Side-chain recognition between a minibinder and a bacterial Rieske domain-containing protein

Target, a Rieske domain-containing protein: MKLHILFVISLFLMSGSCGKQNTHPVPYVPFNQSIDLNLPSYYALSGVGGFAYVIGGSRGIIVYRRSIDEFIAFDRHSPADPNAACDKPLYPDADNFLILKDSCSGATFSLYDGSPISGSQYGLMQYACNFNGNNIVTIYN

Starting minibinder, 77 residues: SIRKRMKRFLKHMKKTMGKDSKAALRELEKIVEEVEKVEEENKDEDEEKIERLLQKAFERLQKLFRRYLKAKREKKQ

Predicted complex (target, then binder):
């Protein structure tokens, strides 16, 4: 009787292991908007290495100009803080702006490609960017 | 401005890379020399032109930073 009970419990545990969660810790929030680089709010994006914030997504979006023709965008919700317990979303380091900081957990991320540097197993939630080659950047997911 | 942010970034990376890799520091110093040459040769130009001339130097700086981060991750493994 005891041996059969242990065998049955073992079979249930093996069967139950198929239901894993495989989701990014930052929630998906639909976003599709265009920004005009000629507006004062986005003036920093007129040059390579510039960044600006866009209202949207889970905790705001940071947009970065990697080159003359290339933009990249990330949710400012730290993957190391899935419940948004920190009162500050991710922000660039004052000395090295290619590092995004989670001020509460100390996790760091690359603004260049969204990869985790320290303190997180996940990279940033990324949005697609389409640049018309002039002044319009469309950011979406 | 982008030029001011780039110069702060160069100063920070010079301090940081000097502790970890002499090869990375030497490459960084070449980028610093390029920035200084562009600034001196164009000292009478407006900020927008100087920033355009510095775009390639900035792209090299970004690439160097990415390689530096990759190398640091591999050492921790």
């Amino acid at each position: 009787m005891k041996l059969h009970i242990l065998f049955v419990i073992s079979l249930f545990l093996m069967s139950g292991s198929c239901g894993k969660q495989n989701t990014h810790p930052v929630p998906y929030v639909p976003f599709n908007q265009s920004i005009d680089l000629n507006l004062p709010s986005y003036y920093a994006l007129s040059g390579v290495g510039g960044f600006a914030y866009v209202i949207g997504g889970s905790r705001g979006i940071i947009v970065y100009r990697r080159s003359i023709d290339e933009f990249i965008a990330f949710d400012r919700h730290s993957p190391a803080d899935p419940n948004a317990a920190c009162d500050k979303p991710l922000y660039p380091d004052a000395d090295n702006f290619l590092i995004l900081k989670d001020s509460c957990s100390g996790a760091t991320f690359s603004l260049y490609d969204g990869s985790p540097i320290s303190g997180s197993q996940y990279g940033l939630m990324q949005y697609a960017c389409n640049f018309n080659g002039n002044n319009i950047v469309t950011i979406y997911n | 401005s982008i030029r001011k942010r780039m110069k702060r970034f160069l100063k920070h990376m010079k301090k940081t890379m000097g502790k970890d890799s002499k090869a990375a520091l030497r490459e960084l110093e070449k980028i610093v020399e390029e920035v200084e040459k562009v600034e001196e040769e164009n000292k009478d130009e407006d900020e927008e032109k100087i920033e355009r001339l510095l775009q390639k130097a900035f792209e090299r700086l970004q690439k160097l930073f990415r390689r530096y981060l990759k190398a640091k991750r591999e050492k921790k493994q």

The site consisted of target loops and short stretches of strand, including Val48 and Gly49, the segment from Asn96 to Ile99, and Tyr64 and Tyr112. The binder met it with helices 1 and 3. All structures and outcomes here are model predictions, not experimental results. Each round was built on and compared with the best design so far, called the reference.

Round 1. Per the model, binding after E59K moved downward. Glu59, on binder helix 3, had only grazed target Ser67 and Ile68, and the lysine variant could not be placed reliably. Charge reversal near target Arg66 may have been unfavorable, but such light contacts did not explain the loss.

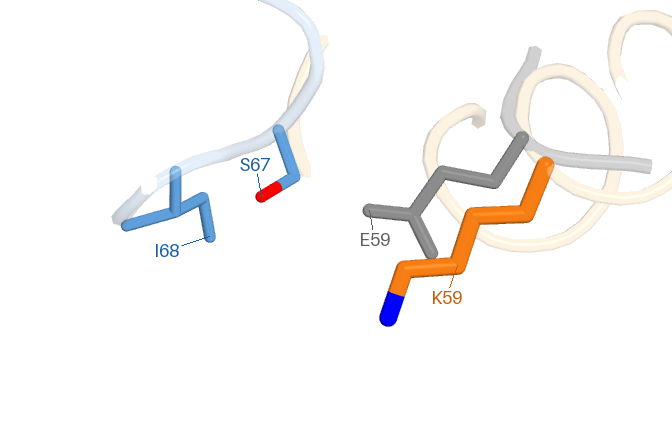
E59K beside target Ser67 and Ile68, with the old side chain gray, the new one orange and target residues blue. In every panel, a dashed line is a polar contact in that particular model; the discussion ignores those that don't recur across predictions.

Round 2. Owing to H12M, the predicted complex weakened. His12, on binder helix 1, had rested against target Asp95 and Asn96; with methionine, the binding mode was uncertain. A flexible, nonpolar chain may have suited this polar loop less than a ring capable of hydrogen bonding.

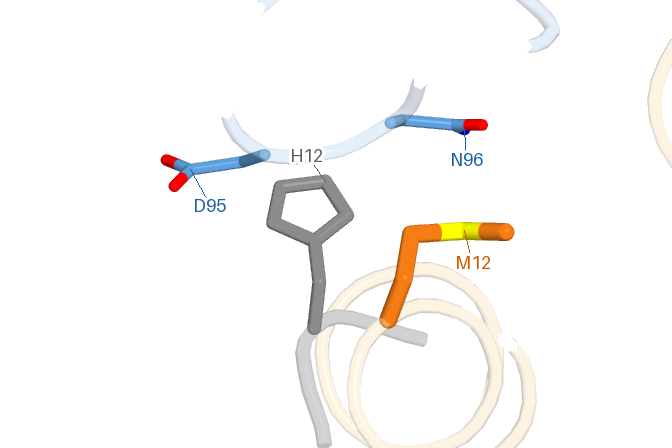
H12M with target Asp95 and Asn96.

Round 3. Q62F, in helix 3, strongly disfavored predicted binding. Binder Gln62 had hydrogen-bonded to target Tyr64 and the backbone of target Arg66 while lying against Tyr112. The variant had no dependable placement, plausibly because phenylalanine added bulk and could form neither bond.

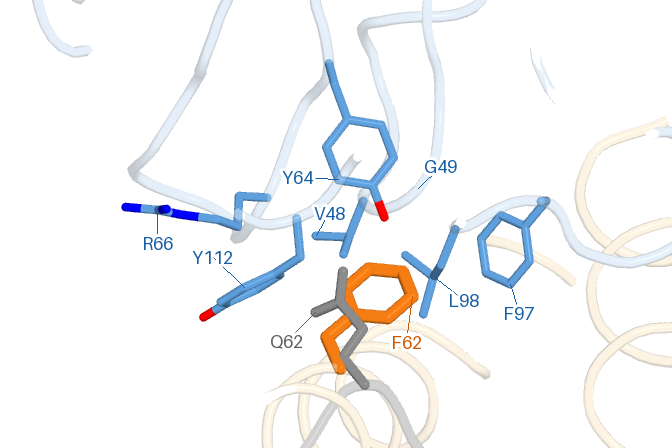
Q62F among target Val48, Tyr64, Arg66, Phe97 and Tyr112.

Round 4. Modelled binding after Q62S fell far below that of the reference, and the binder's position was again unresolved. Serine was polar but probably too short to bridge target Tyr64 and Arg66 as the glutamine amide had.

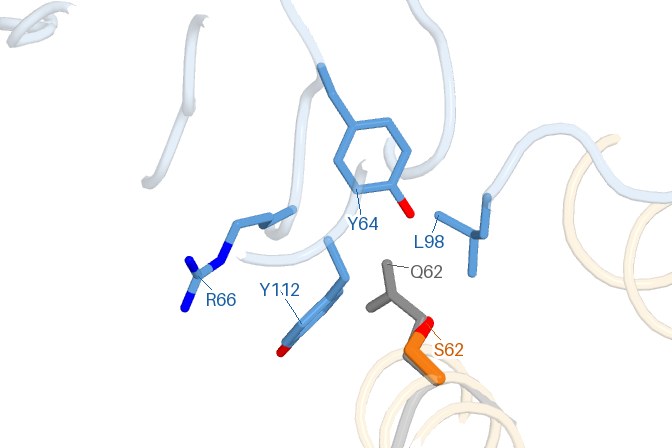
Q62S with target Tyr64, Arg66, Leu98 and Tyr112.

Round 5. With H12M+E33R+F58Y, the computed complex weakened greatly and lacked a well-defined arrangement. Binder Glu33, on helix 2, had made no lasting target contact, whereas Phe58, on helix 3, had covered target Val48, Gly49 and Phe97. H12M had already been unfavorable alone, but the contributions could not be separated.

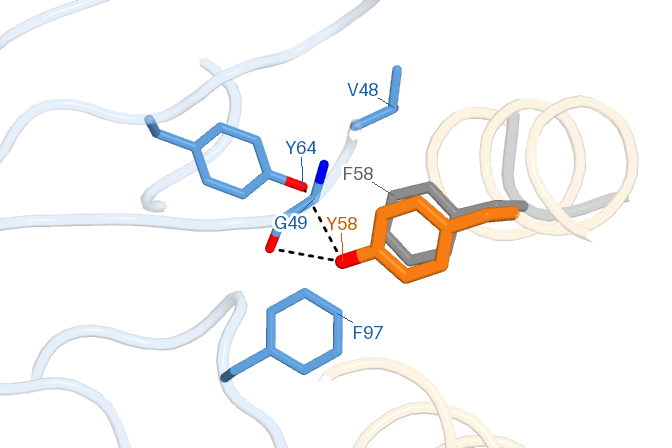
F58Y with target Val48, Gly49, Tyr64 and Phe97.

Round 6. R66V, in helix 3, had a roughly neutral influence on predicted binding. Binder Arg66 had both touched and hydrogen-bonded to target Tyr112; valine kept only the nonpolar contact, suggesting that the bond was dispensable. Elsewhere, binder Glu59 gained a bond to the target Ile68 backbone, while Ile2 left target Gly47. The starting design remained the reference.

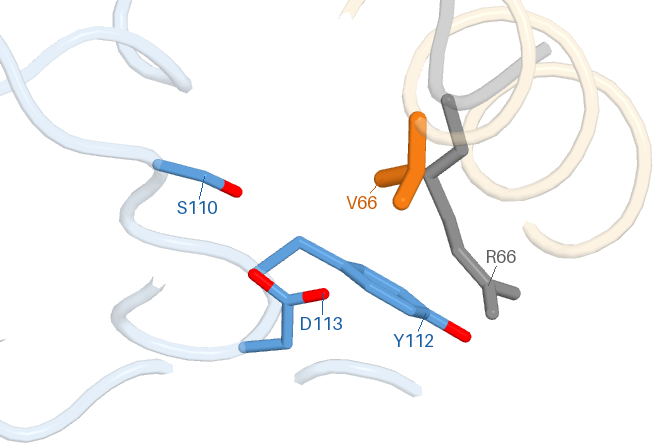
R66V with target Ser110, Tyr112 and Asp113.

Round 7. Per the model, binding after F9Y+Q55L+Q62N dropped sharply, leaving no trustworthy geometry. Binder Phe9, on helix 1, had lain across target Asn96, Phe97 and Leu98, and Gln55, on helix 3, against Val48. Shortening the Gln62 amide by one carbon may have broken its bonds, consistent with rounds 3 and 4, although either other mutation could have contributed.

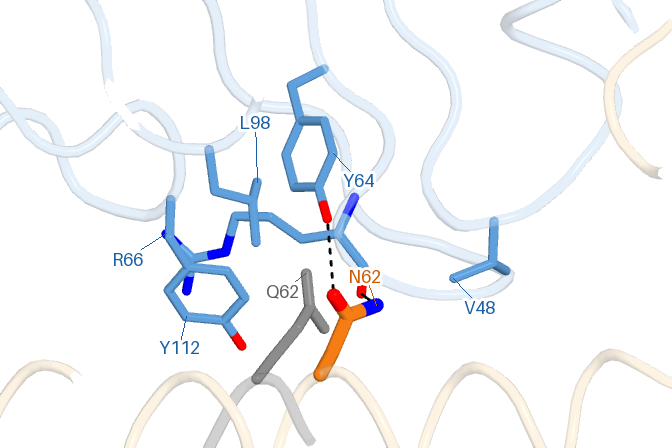
Q62N with target Val48, Tyr64, Arg66, Leu98 and Tyr112.

Round 8. Owing to R8K+F65S+R66Y, the predicted complex weakened, and its structure was in doubt. Binder Arg8, on helix 1, had bonded to the target Ala94 backbone; Phe65, on helix 3, had covered Asn96, Leu98 and Ile99; and Arg66 had engaged Tyr112. With all three disturbed, no single cause could be assigned.

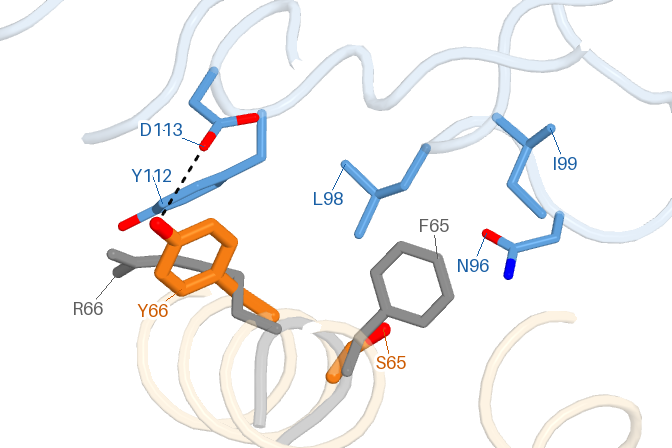
R66Y and F65S with target Asn96, Leu98, Ile99, Tyr112 and Asp113.

Round 9. Q55D+F58Y+F65N, all in helix 3, favored predicted binding, and this design became the reference. Binder Asp55 kept the contact with target Val48 and added a hydrogen bond to its backbone. Tyr58 preserved the ring's contacts while adding a bond to target Tyr64. Asn65 bonded to target Asn96 and lay against Phe97 and Leu98. Elsewhere, binder Arg8 gained a salt bridge to target Asp95, and Glu51 a bond to Ser46. Adding polar partners while retaining much of the packing probably helped, though no mutation could be credited alone.

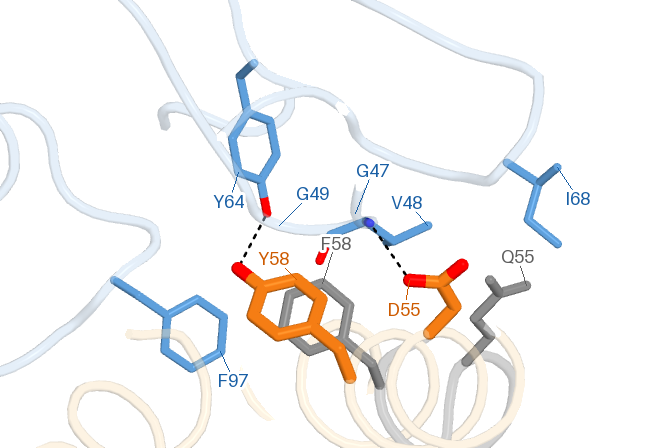
F58Y and Q55D with target Gly47, Val48, Gly49, Tyr64, Ile68 and Phe97.

Round 10. Computed binding after K76D moved neither clearly up nor down, and the reference was kept. Lys76, near the binder's C-terminus, had hydrogen-bonded to target Ser118, whereas aspartate found no regular partner. Helix 1 contacts also rearranged somewhat. The peripheral bond apparently contributed little.

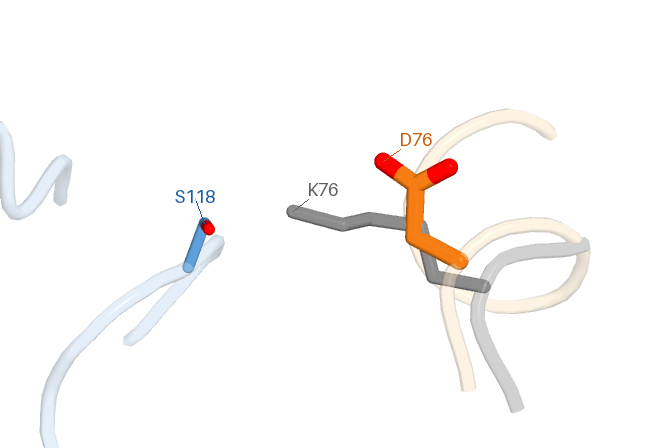
K76D with target Ser118.

Round 11. With E59F, the modelled complex weakened greatly. Binder Glu59 had rested on target Ser67, but phenylalanine made no persistent contact. The bonds from binder Glu51 to target Ser46 and from binder Arg66 to Tyr112 also disappeared. Together with round 1, this suggested that the acidic side chain mattered more than its sparse contacts implied.

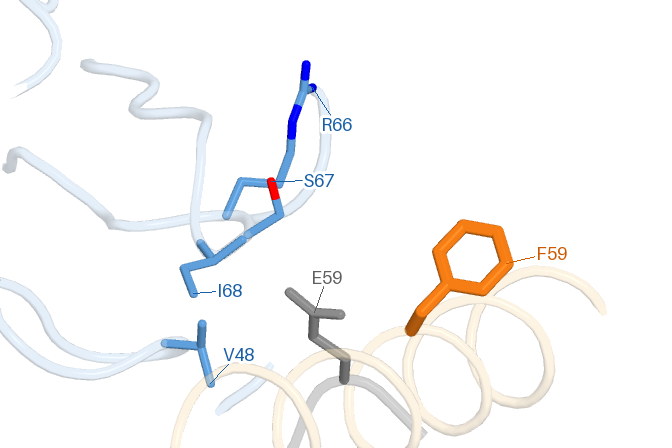
E59F with target Val48, Arg66, Ser67 and Ile68.

Round 12. N65L strongly disfavored predicted binding, and the binder could no longer be positioned with confidence. Leucine resembled asparagine in size but could not hydrogen-bond to target Asn96. The original phenylalanine had also lacked that bond, but its larger ring may have compensated through broader contact.

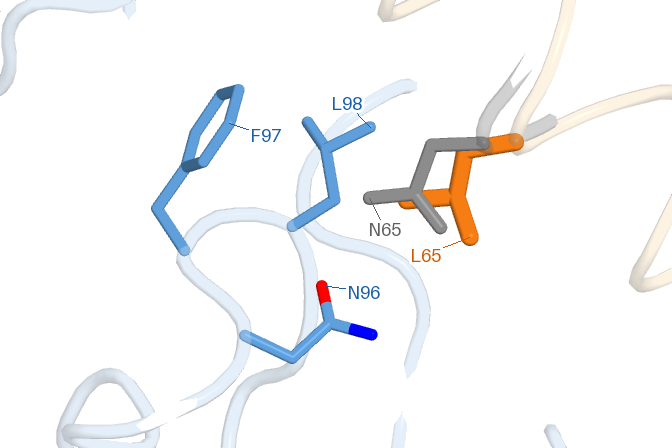
N65L with target Asn96, Phe97 and Leu98.

Round 13. Per the model, binding after R66L rose far above that of the reference, and the mutation was carried forward. Leucine gave up the bond to target Tyr112 but touched both Tyr112 and Leu98. It probably fitted this hydrophobic patch better than charged arginine or the shorter valine, although valine had been tried in an earlier background. Binder Ile2 gained contact with target Gly47 and Gly50, and Met6 with Phe97. Binder Tyr58 lost contact with Gly49 and Phe97 and its bond to Tyr64, so that bond seemed inessential.

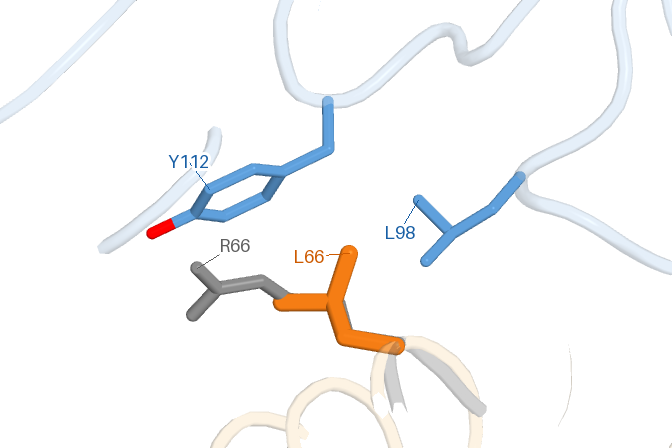
R66L with target Leu98 and Tyr112.

Round 14. Owing to E48L+E51R+L66R, the predicted complex weakened greatly. On helix 3, Leu48 lost the faint contacts of Glu48 with target Tyr43 and Ser46, and Arg51 touched Ser46 without the bond Glu51 had made. Binder Arg66 regained its bond to Tyr112 but left Leu98. Reversing round 13 probably explained much of the decline, though the loss of two acidic residues may have added to it.

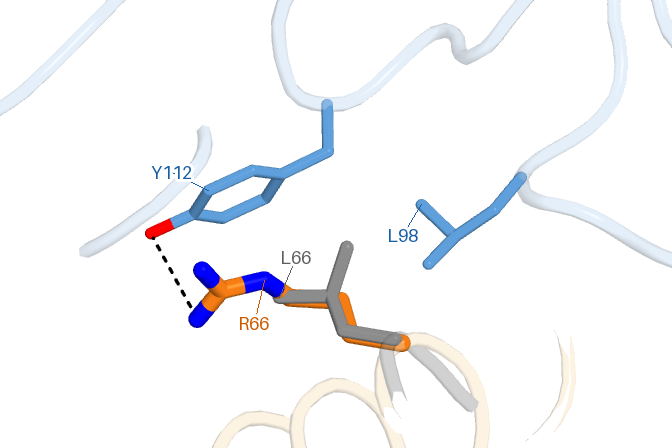
L66R with target Leu98 and Tyr112.

Round 15. E59K, now made in the current reference, strongly disfavored computed binding. Binder Glu59 had touched target Val48 and Ser67; lysine kept only Ser67 of these and formed a salt bridge with target Glu70. The binder shifted, and its Arg8 lost hold of target Ala94 while Ile2 left Gly50. The new ion pair apparently did not repay the displacement.

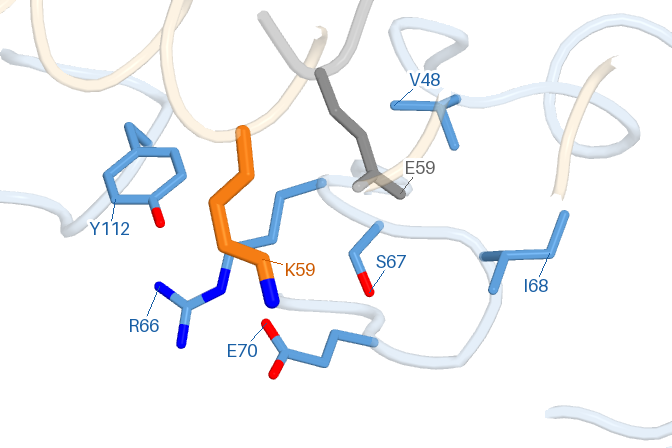
E59K with target Val48, Arg66, Ser67, Ile68, Glu70 and Tyr112.

Round 16. Modelled binding after R52Y moved steeply downward. Arg52, on binder helix 3, had only brushed target Ser46, whereas tyrosine leaned on Ile68. Binder Tyr58 recovered contact with target Gly49 and Phe97, but Ile2, Arg5 and Met6 lost contact with Gly50, Phe51 and Phe97, respectively. The ring may have seated helix 3 at the expense of helix 1.

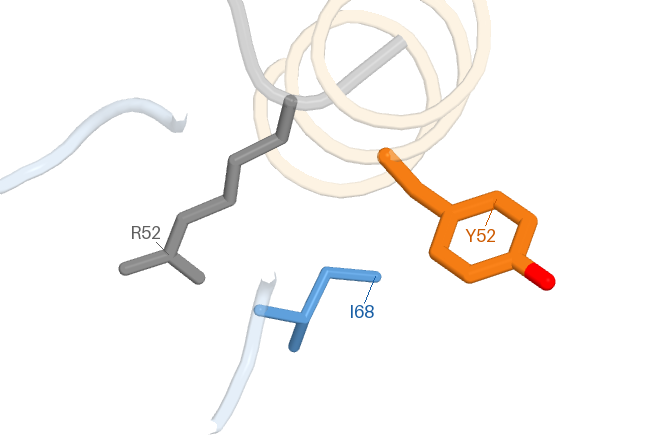
R52Y with target Ile68, the old binder laid onto the new pose.

Round 17. With M6W, the predicted complex strengthened, and this design became the reference. Met6, on binder helix 1, had touched target Gly49 and Phe97. Tryptophan kept both, reached Val48 and Leu98, and hydrogen-bonded to the Val48 backbone. The indole likely suited a hydrophobic surface bordered by an available carbonyl. Binder Arg52 also gained a bond to the target Ser46 backbone, while Leu61, Gln62 and Asn65 gave up contact with target Phe97.

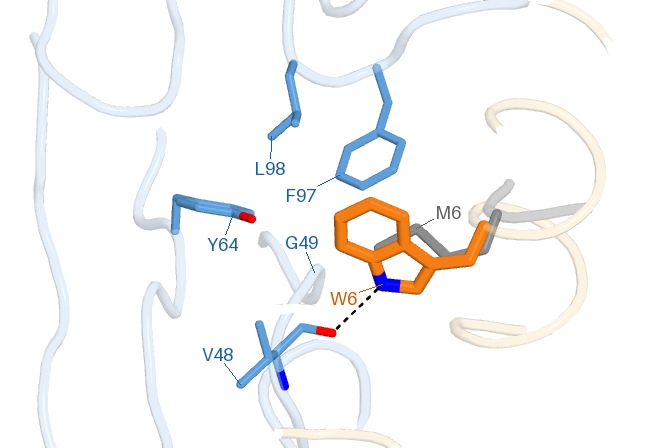
M6W with target Val48, Gly49, Tyr64, Phe97 and Leu98.

Round 18. H12Y had an essentially neutral influence on predicted binding and was not retained. Binder His12 had touched target Asp95, and tyrosine extended to Asn96 as well. Set against methionine in round 2, this suggested that either polar ring could serve here.

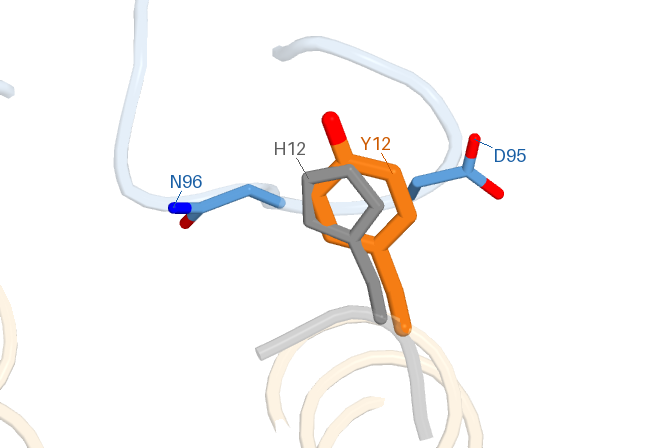
H12Y with target Asp95 and Asn96.

The best design was that of round 17, carrying M6W+Q55D+F58Y+F65N+R66L. Its interface was modelled with confidence, and its predicted binding far exceeded that of the starting design.

Final minibinder: SIRKRWKRFLKHMKKTMGKDSKAALRELEKIVEEVEKVEEENKDEDEEKIERLLDKAYERLQKLNLRYLKAKREKKQ

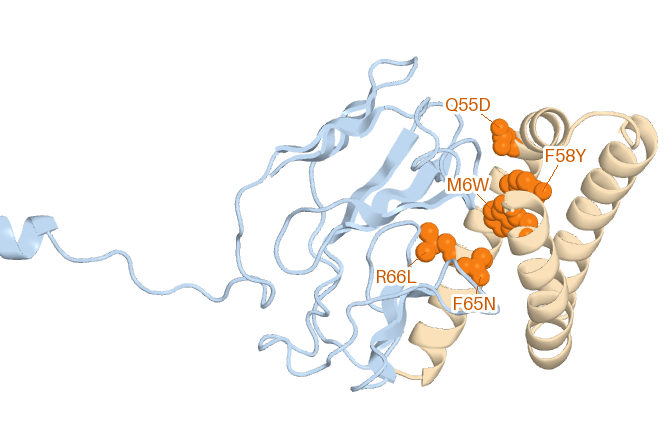
The whole final complex, with the target pale blue, the binder pale orange and side chains that differ from the start as orange spheres.

For this target, the predictions favored hydrophobic coverage framed by well-placed hydrogen bonds. On binder helix 1, Trp6 and Phe9 covered target Phe97 and Leu98, Arg5 and Arg8 bonded to the target backbone, and position 12 accepted a polar ring. On helix 3, the preferences were glutamine at 62 to bridge target Tyr64 and Arg66, leucine at 66 against Tyr112, and asparagine at 65 to pair with Asn96. Asp55 and Tyr58, beside target Val48, were favored as part of a group with Asn65. Glu59 and Arg52 were best retained despite their modest initial contacts.

The predictions argued against replacing binder Gln62, and against lysine or phenylalanine at 59, tyrosine at 52, leucine at 65 and methionine at 12. A new contact was no assurance of better predicted binding when it came with losses elsewhere in the interface.